A minibinder against a DUF2442 domain-containing protein: a walk through single and paired mutations

The target was a DUF2442 domain-containing protein from Coriobacteriia; the sequence used may be one domain of a longer protein.

Target sequence: MEFEYVPAVVQAVAGPNKTVFAYFSDGKITQIDIKPKISRGGVFAALEDDSFFANALTVLNGTVAWDVSGHFDPSNCIDVDPYVVYEAPIAADPLVDAAA

The site combined a largely apolar strand surface, including Val10, Val13, Phe21, Tyr23 and Ile29, with a loop running from Asp93 to Ala100. That loop offered apolar side chains such as Leu95 and Val96, two acidic ones, Asp93 and Asp97, and exposed backbone. The binder was a 93-residue helical minibinder.

Starting design: SREARERYREEFREALKEAIDLALEKVLEIDPEAAKEVGEVAKELKKEQPALAALFRAAFKLVKIMKKYGIKDPEIREKLEKLRSLARRRPSQ

Predicted starting complex, target first:
């Protein structure tokens, strides 16, 4: 397994039930469940707030992140290991109008 | 940059508005109940400067409405394809 070849996240979109759709540069879309991380506490406990979860969500350093400072500062954010995001369940594009 | 992020948000907002406006026009002729639901999504976009997260949520609702009522219109699909293309680009672009 080559951790240094994980494609970059180009878009992160909040989904239902504390999930995030991650669009990768290679075209893969995954849906990562953030609830386990929230339940463990620590820095992820802030994501329990639905408004913060949805509105602070962004992409920093090629991965899913939440911008704590409002200045898009990678050293002051909540982020997820891009390998973990890439290996999350593959998801269909939520913007496709055809039935899955 | 912040300016690039704002341009992206506005580009997505404009594309979404086009999709909703077209859906309202076409769906009313097909299914009045679906048109009512699309109208509720349209109201959300009339709010002052919606955040990008709200724009995506509205786009997801529009797609869910099309699926729920079995609406398969080629012109609406083209507008949704534009949204899908935008979603795959970096916000800083």
């Amino acid at each position: 397994m080559e951790f240094e070849y994980v494609p970059a996240v180009v878009q992160a979109v909040a989904g239902p039930n504390k999930t995030v759709f991650a669009y990768f540069s290679d075209g893969k879309i995954t849906q990562i469940d953030i609830k386990p991380k929230i339940s463990r506490g620590g820095v992820f406990a802030a994501l329990e707030d639905d408004s913060f979860f949805a509105n602070a969500l962004t992409v920093l350093n090629g991965t899913v992140a939440w911008d704590v400072s409002g200045h898009f500062d990678p050293s002051n954010c909540i982020d997820v290991d891009p390998y973990v995001v890439y290996e999350a369940p593959i998801a269909a594009d939520p913007l496709v109008d055809a039935a899955a | 940059s912040r300016e690039a992020r704002e341009r992206y948000r506005e580009e997505f907002r404009e594309a979404l508005k086009e999709a909703i406006d077209l859906a309202l026009e076409k769906v009313l002729e097909i299914d009045p109940e679906a048109a009512k639901e699309v109208g509720e999504v349209a109201k959300e976009l009339k709010k002052e400067q919606p955040a990008l997260a709200a724009l995506f949520r509205a786009a997801f609702k529009l797609v869910k409405i099309m699926k729920k009522y079995g609406i398969k219109d080629p012109e609406i699909r083209e507008k949704l394809e534009k949204l899908r293309s935008l979603a795959r680009r970096r916000p800083s672009q």

Its helices 3 and 4 supplied most of the contacts. Each trial changed one or two binder residues in the best design so far, the incumbent. Structures and outcomes alike were computed; no effect described here has been checked by experiment.

Trial 1 combined p.Phe60Arg and p.Arg84Lys. On helix 3, Phe60 packed against target Val13, Phe21, Pro94 and Leu95; on helix 4, Arg84 packed on Asp93, Leu95 and Val96 and hydrogen-bonded to the backbone of Leu95. The pair was predicted to weaken binding greatly, and the starting design remained the incumbent. The model found no placement reliable enough to read new contacts. A likely reason is that a charged side chain suited the apolar pocket around Phe60 poorly, though the trial could not separate the two mutations.

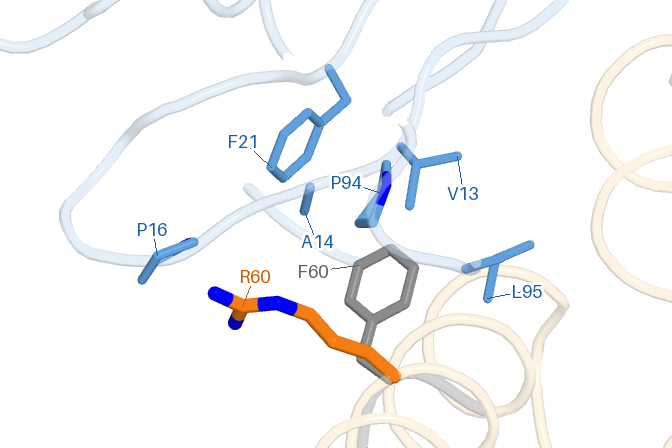
Close-up of p.Phe60Arg laid onto the earlier pose, with the old side chain gray, the new one orange, and target residues including Val13, Phe21, Pro94 and Leu95 blue. In every panel, a dashed line is a polar contact in that particular model; the text counts only contacts that most of the models share.

Trial 2 tested p.Arg88Trp, near the end of helix 4. Arg88 packed on Tyr23, hydrogen-bonded to the backbone of Gly27 and formed a salt bridge with Asp93. The mutant was predicted to bind far more tightly and became the incumbent. Trp88 packed on Tyr23, Gly27 and Ile29, while the binder's Ala53 gained a contact with target Ala54. The large aromatic surface probably made up for the lost charge pairing.

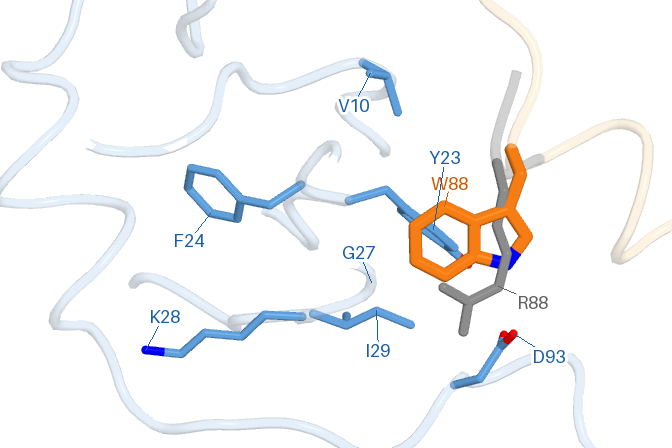
Close-up of p.Arg88Trp with target residues including Tyr23, Gly27, Ile29 and Asp93.

Trial 3 paired p.Ala53Leu with p.Trp88Arg. Ala53, on helix 3, packed on target Ala54, and Trp88 held the contacts just described. The modelled interface deteriorated badly, so the incumbent stayed. No dependable pose emerged. Restoring Arg88 alone would have recreated the starting design, already far behind, so the effect of the bulkier Leu53 remained unresolved.

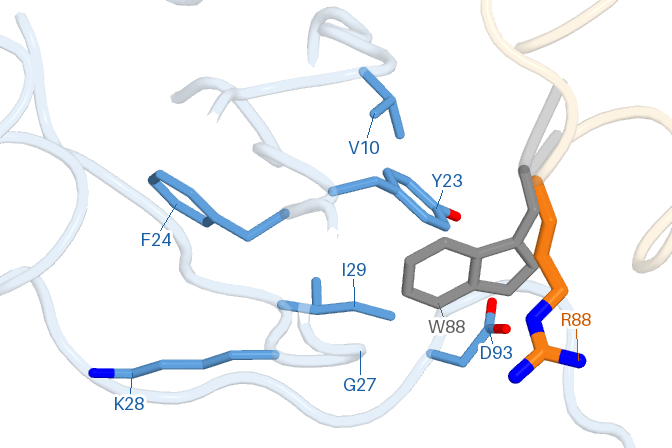
Close-up of p.Trp88Arg laid onto the earlier pose, with target residues including Tyr23, Gly27, Ile29 and Asp93.

Trial 4 made p.Arg77Lys on helix 4, where Arg77 only grazed Asp97 in the incumbent. The mutant was predicted to bind more weakly and was not carried forward. Lys77 packed on Ala100, and Phe56 gained Leu95, but Lys67 lost its hydrogen bond to the backbone of Val96. That lost polar contact may have outweighed the apolar gains.

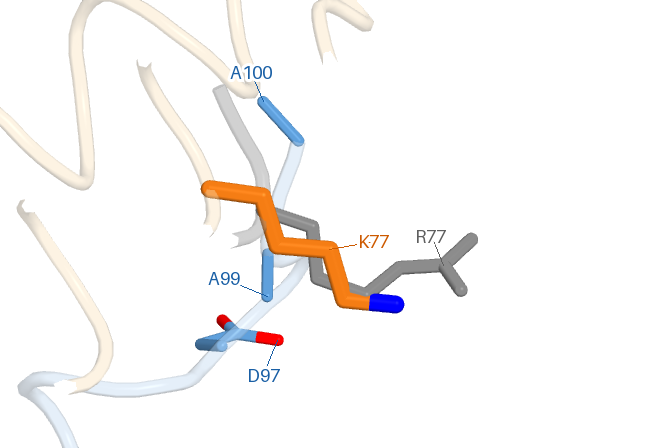
Close-up of p.Arg77Lys with target residues Asp97, Ala99 and Ala100.

Trial 5 returned to position 84 with p.Arg84Leu. Arg84 was packing on Asp93, Leu95 and Val96. By the model, the mutant was much less likely to bind, and the incumbent held. Its contacts could not be read with confidence. Leucine is apolar and carries no charge to complement nearby Asp93, which may explain the loss.

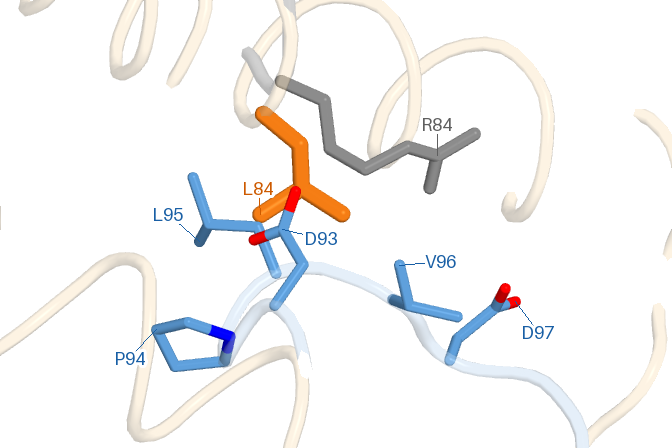
Close-up of p.Arg84Leu laid onto the earlier pose, with target residues including Asp93, Leu95 and Val96.

Trial 6 introduced p.Val63Leu on helix 3, where Val63 packed on Leu95 and Asp97. Binding was predicted to weaken severely, leaving the incumbent in place. Again the model offered no trustworthy arrangement. Both side chains are apolar, so the extra size of leucine is the likelier problem.

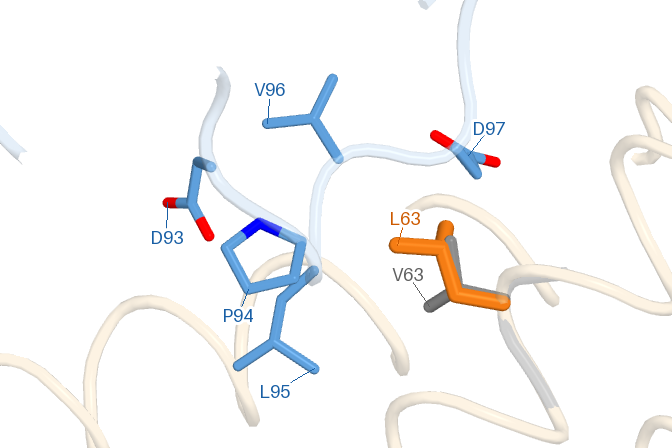
Close-up of p.Val63Leu laid onto the earlier pose, with target residues including Leu95 and Asp97.

Trial 7 joined p.Lys64Glu to p.Trp88Arg. Lys64, on helix 3, had no steady contact with the target; Trp88 packed on Tyr23, Gly27 and Ile29. The double mutant was predicted to bind more tightly and became the incumbent. Arg88 regained its packing on Tyr23, its hydrogen bond to the backbone of Gly27 and its salt bridge with Asp93. Because Arg88 was the original residue, this design differed from the starting one only at Glu64, which therefore accounted for the predicted gain over the start. Glu64 had no steady target contact either, so the contacts do not show how it helped.

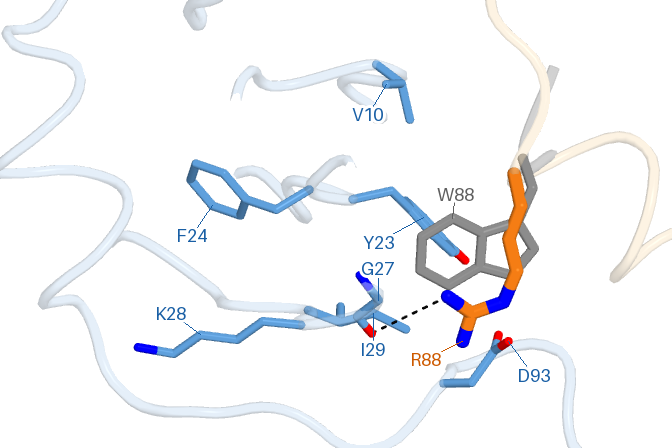
Close-up of p.Trp88Arg with target residues including Tyr23, Gly27, Ile29 and Asp93.

Trial 8 tried p.Phe56Leu on helix 3, where Phe56 packed on Gln11 and Val13. The modelled interface became far worse, and the incumbent was kept. No confident contacts were available to account for this. Leucine is still apolar, so a clash of polarity is not an obvious cause.

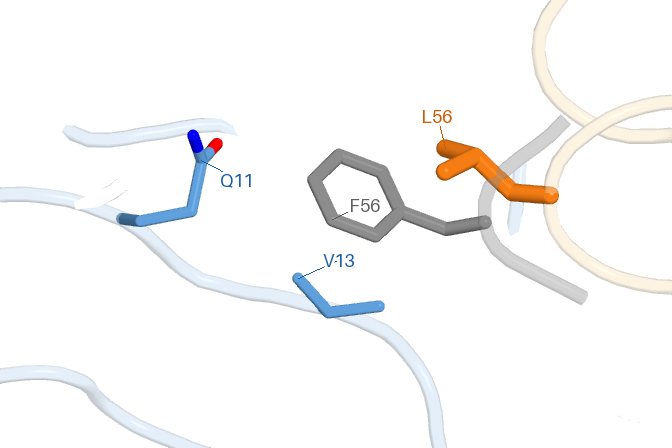
Close-up of p.Phe56Leu laid onto the earlier pose, with target residues Gln11 and Val13.

Trial 9 combined p.Phe56Leu with p.Arg77Lys. Phe56 still packed on Gln11 and Val13, and Arg77 now formed a salt bridge with Asp97. This pair, too, was predicted to bind far more weakly, so the incumbent did not change. The pose was too uncertain to interpret. Lysine keeps the positive charge, so charge loss at 77 cannot be the explanation.

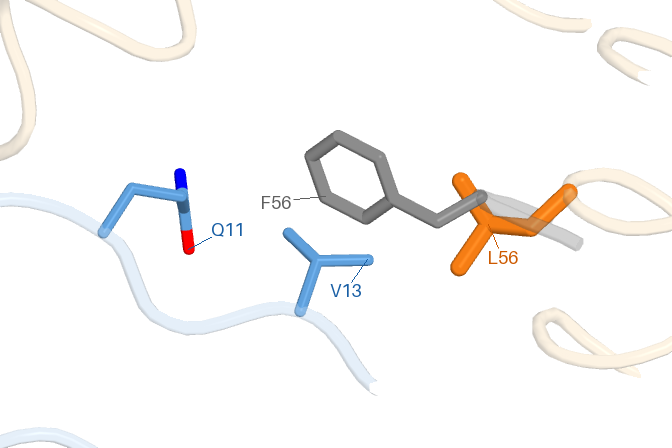
Close-up of p.Phe56Leu laid onto the earlier pose, with target residues Gln11 and Val13.

Trial 10 substituted p.Met66Leu on helix 3, where Met66 made only marginal contact with Asp97. Predicted binding was essentially unchanged, and the incumbent stayed. Leu66 touched Asp97 just as lightly, as might be expected when one apolar residue replaces another at the edge of an interface.

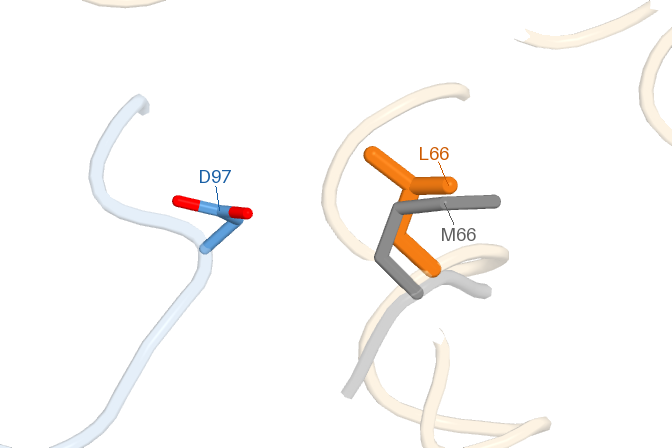
Close-up of p.Met66Leu with target residue Asp97.

Trial 11 placed p.Leu28Lys on helix 1, at a position without steady target contact. The model saw practically no difference, and the mutation was not carried forward. Lys28 also made no steady contact, so its new charge probably had little to act on at the interface.

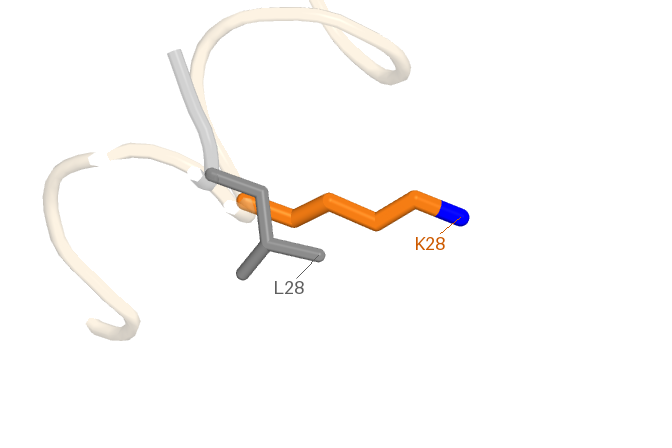
Close-up of p.Leu28Lys, with no target residue close enough to be drawn.

Trial 12 made p.Arg84Thr and p.Leu86His together on helix 4. Arg84 packed on Asp93, Leu95 and Val96 and hydrogen-bonded to the backbone of Leu95, whereas Leu86 merely brushed Gln11. The pair was much less likely to bind, by the model, and the incumbent survived. No reliable contacts could be assigned. Threonine is shorter and uncharged, a plausible handicap at 84, but His86 may also have contributed.

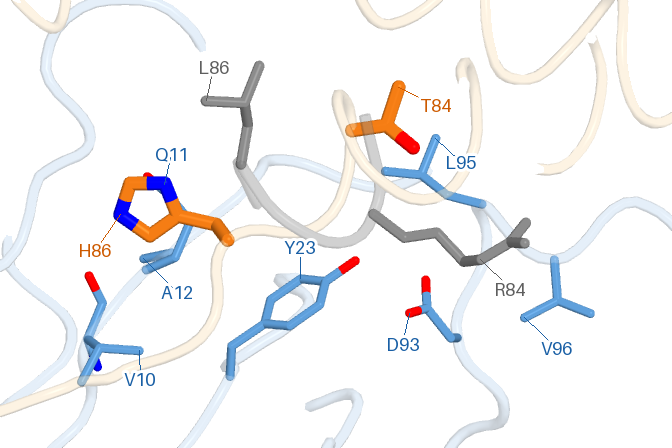
Close-up of p.Arg84Thr and p.Leu86His laid onto the earlier pose, with target residues including Gln11, Tyr23, Asp93, Leu95 and Val96.

Trial 13 paired p.Leu83Met with p.Arg89Gln. Leu83, on helix 4, lightly touched Leu95; Arg89, in the loop that follows, made a hydrogen bond to Gln11 through its own backbone. The modelled interface deteriorated sharply, and the incumbent remained. Met83 kept the light touch, while Gln89 made only slight contact with Val10 and Gln11. Elsewhere, Met66 packed on Asp97, and Lys72 and Arg77 gained hydrogen bonds to the backbones of Ala99 and Ala98. Packing was lost between Arg5 and Phe72, Val63 and Asp97, and Arg88 and Tyr23. Those losses may have outweighed the gains, but neither mutation can be blamed alone.

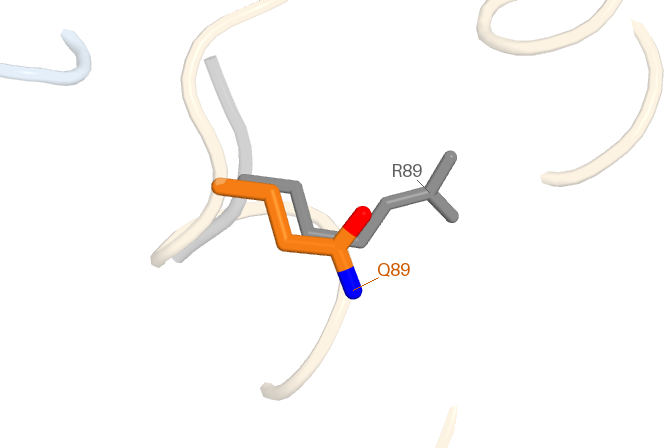
Close-up of p.Arg89Gln, with no target residue close enough to be drawn.

Trial 14 tested p.Arg2Phe on helix 1 with p.Leu83Phe on helix 4. Arg2 was barely in reach of Gly70, and Leu83 of Leu95. Together they were predicted to weaken binding greatly, so the incumbent stood. The new contacts were unclear. Two bulky aromatic rings may have fitted poorly at these margins, but their effects cannot be separated.

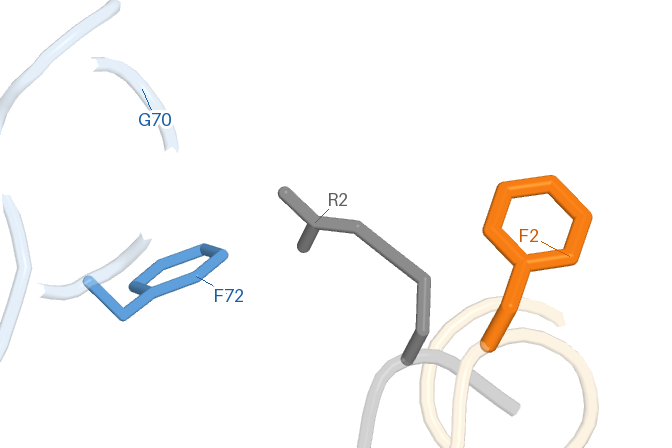
Close-up of p.Arg2Phe laid onto the earlier pose, with target residues Gly70 and Phe72.

Trial 15 combined p.Val63Leu with p.Pro91Arg. Val63 packed on Leu95 and Asp97, and Pro91, in the C-terminal loop, packed on Gln11. The double mutant was predicted to bind far more weakly and was dropped. With no dependable pose, the share due to Arg91 stayed unknown; the larger Leu63 may again have fitted badly.

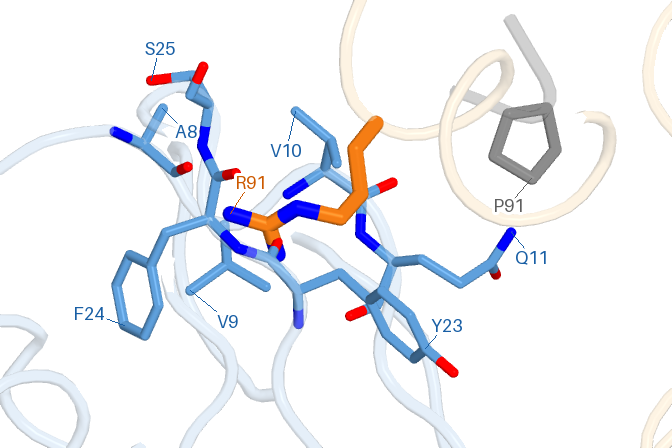
Close-up of p.Pro91Arg laid onto the earlier pose, with target residues including Val10, Gln11 and Tyr23.

Trial 16 made p.Arg77Tyr, replacing the partner of Asp97 in a salt bridge. Predicted binding fell steeply, and the incumbent was retained. Tyr77 could not be placed confidently. Tyrosine is normally uncharged and could not replace that salt bridge, a likely part of the cost.

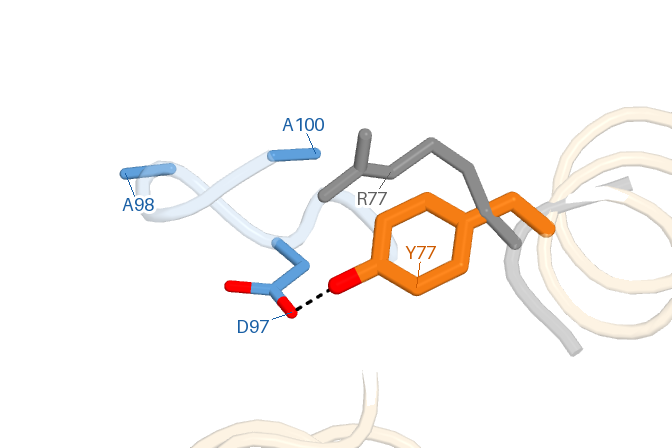
Close-up of p.Arg77Tyr with target residues Asp97, Ala98 and Ala100.

Trial 17 tried p.Leu86Tyr, at the helix 4 position that only skimmed Gln11. The mutant was much less likely to bind, by the model, and the incumbent was unchanged. Tyr86 skimmed Gln11 in the same way, so the contacts do not explain the size of the loss.

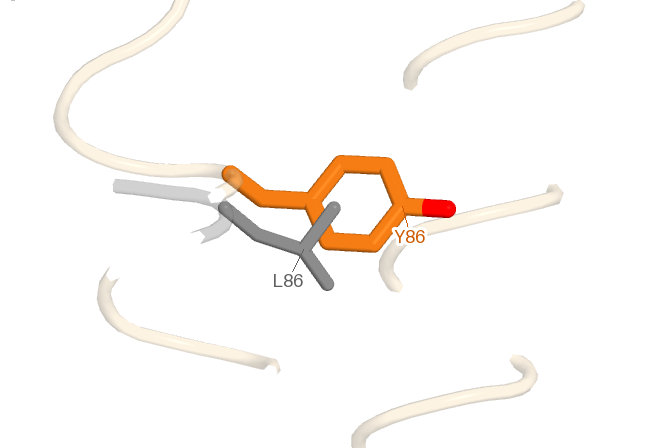
Close-up of p.Leu86Tyr, with no target residue close enough to be drawn.

Trial 18 brought together p.Phe56Leu and p.Met66Leu on helix 3. Phe56 packed on Gln11 and Val13; Met66 lightly touched Asp97. The pair was predicted to strengthen binding and became the incumbent. Leu56 kept both contacts, while Leu66 had no steady one. Nearby Arg57 gained packing on Ala54 and hydrogen bonds to the backbone of Ala54 and to Asn55. These added polar contacts probably helped. Phe56Leu had failed without Leu66, and Met66Leu alone had changed little, so the benefit belonged to the combination.

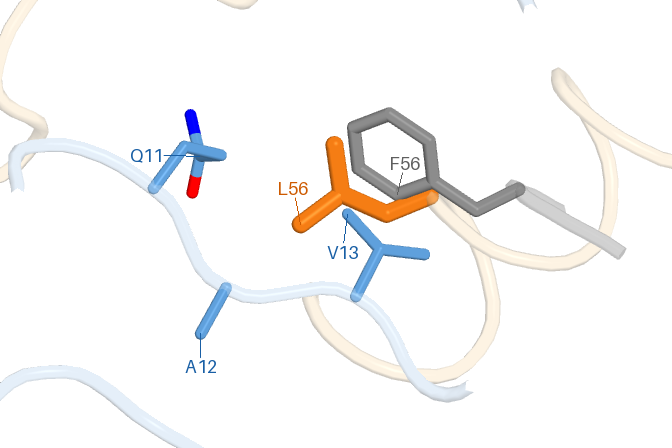
Close-up of p.Phe56Leu with target residues Gln11, Ala12 and Val13.

Trial 19 paired p.Leu56Ile with p.Arg89Ser. Leu56 packed on Gln11 and Val13, and Arg89 lightly touched Val10 and Gln11. The modelled interface became far worse, so the incumbent was kept. Ile56 retained both contacts, whereas the smaller Ser89 had no steady one. That slight loss hardly explains so large a drop, and the two mutations were not separated.

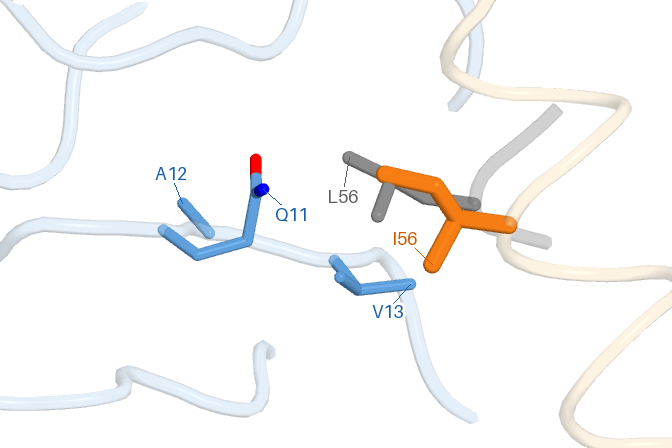
Close-up of p.Leu56Ile with target residues Gln11, Ala12 and Val13.

The overall best was therefore the design from trial 18, which carried Leu56, Glu64 and Leu66 and was predicted to bind far more tightly than the start.

Final design: SREARERYREEFREALKEAIDLALEKVLEIDPEAAKEVGEVAKELKKEQPALAALLRAAFKLVEILKKYGIKDPEIREKLEKLRSLARRRPSQ

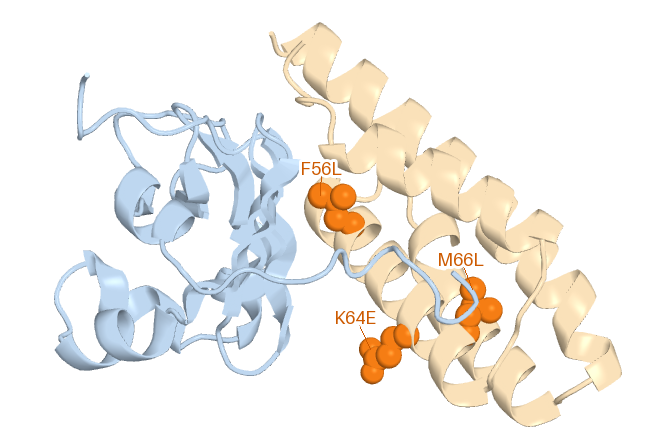
The whole final complex, with the target pale blue, the binder pale orange, and the side chains that differ from the start shown as orange spheres.

For this target, the predictions favored a binder that covers the apolar strand surface and also answers the acidic, backbone-rich loop. Phe60 met Val13, Phe21, Tyr23, Pro94 and Leu95, so an apolar aromatic looked suitable there; arginine was tried only alongside another mutation. At 63, compact valine was favored over leucine. At 56, leucine was favored only together with Leu66, and isoleucine remained in doubt because Ser89 accompanied it.

On helix 4, arginine was favored at 77, facing Asp97, over both lysine and tyrosine. It was also favored at 84, where it packed on Leu95 and Val96 and bonded to the loop backbone; leucine failed alone, while lysine and threonine were tested only in pairs. Position 88 depended on its setting: tryptophan surpassed arginine when residue 64 was lysine, but arginine with Glu64 did better still, pairing with Asp93 and reaching the backbone of Gly27.

The predictions advised against extra bulk at 63, loss of positive charge at 77 or 84, and tyrosine at 86. They also advised caution at 83 and 89, where every change came in a losing pair. Finally, Glu64 showed that a residue without steady target contact can still matter to the prediction, so contacts alone are an incomplete guide.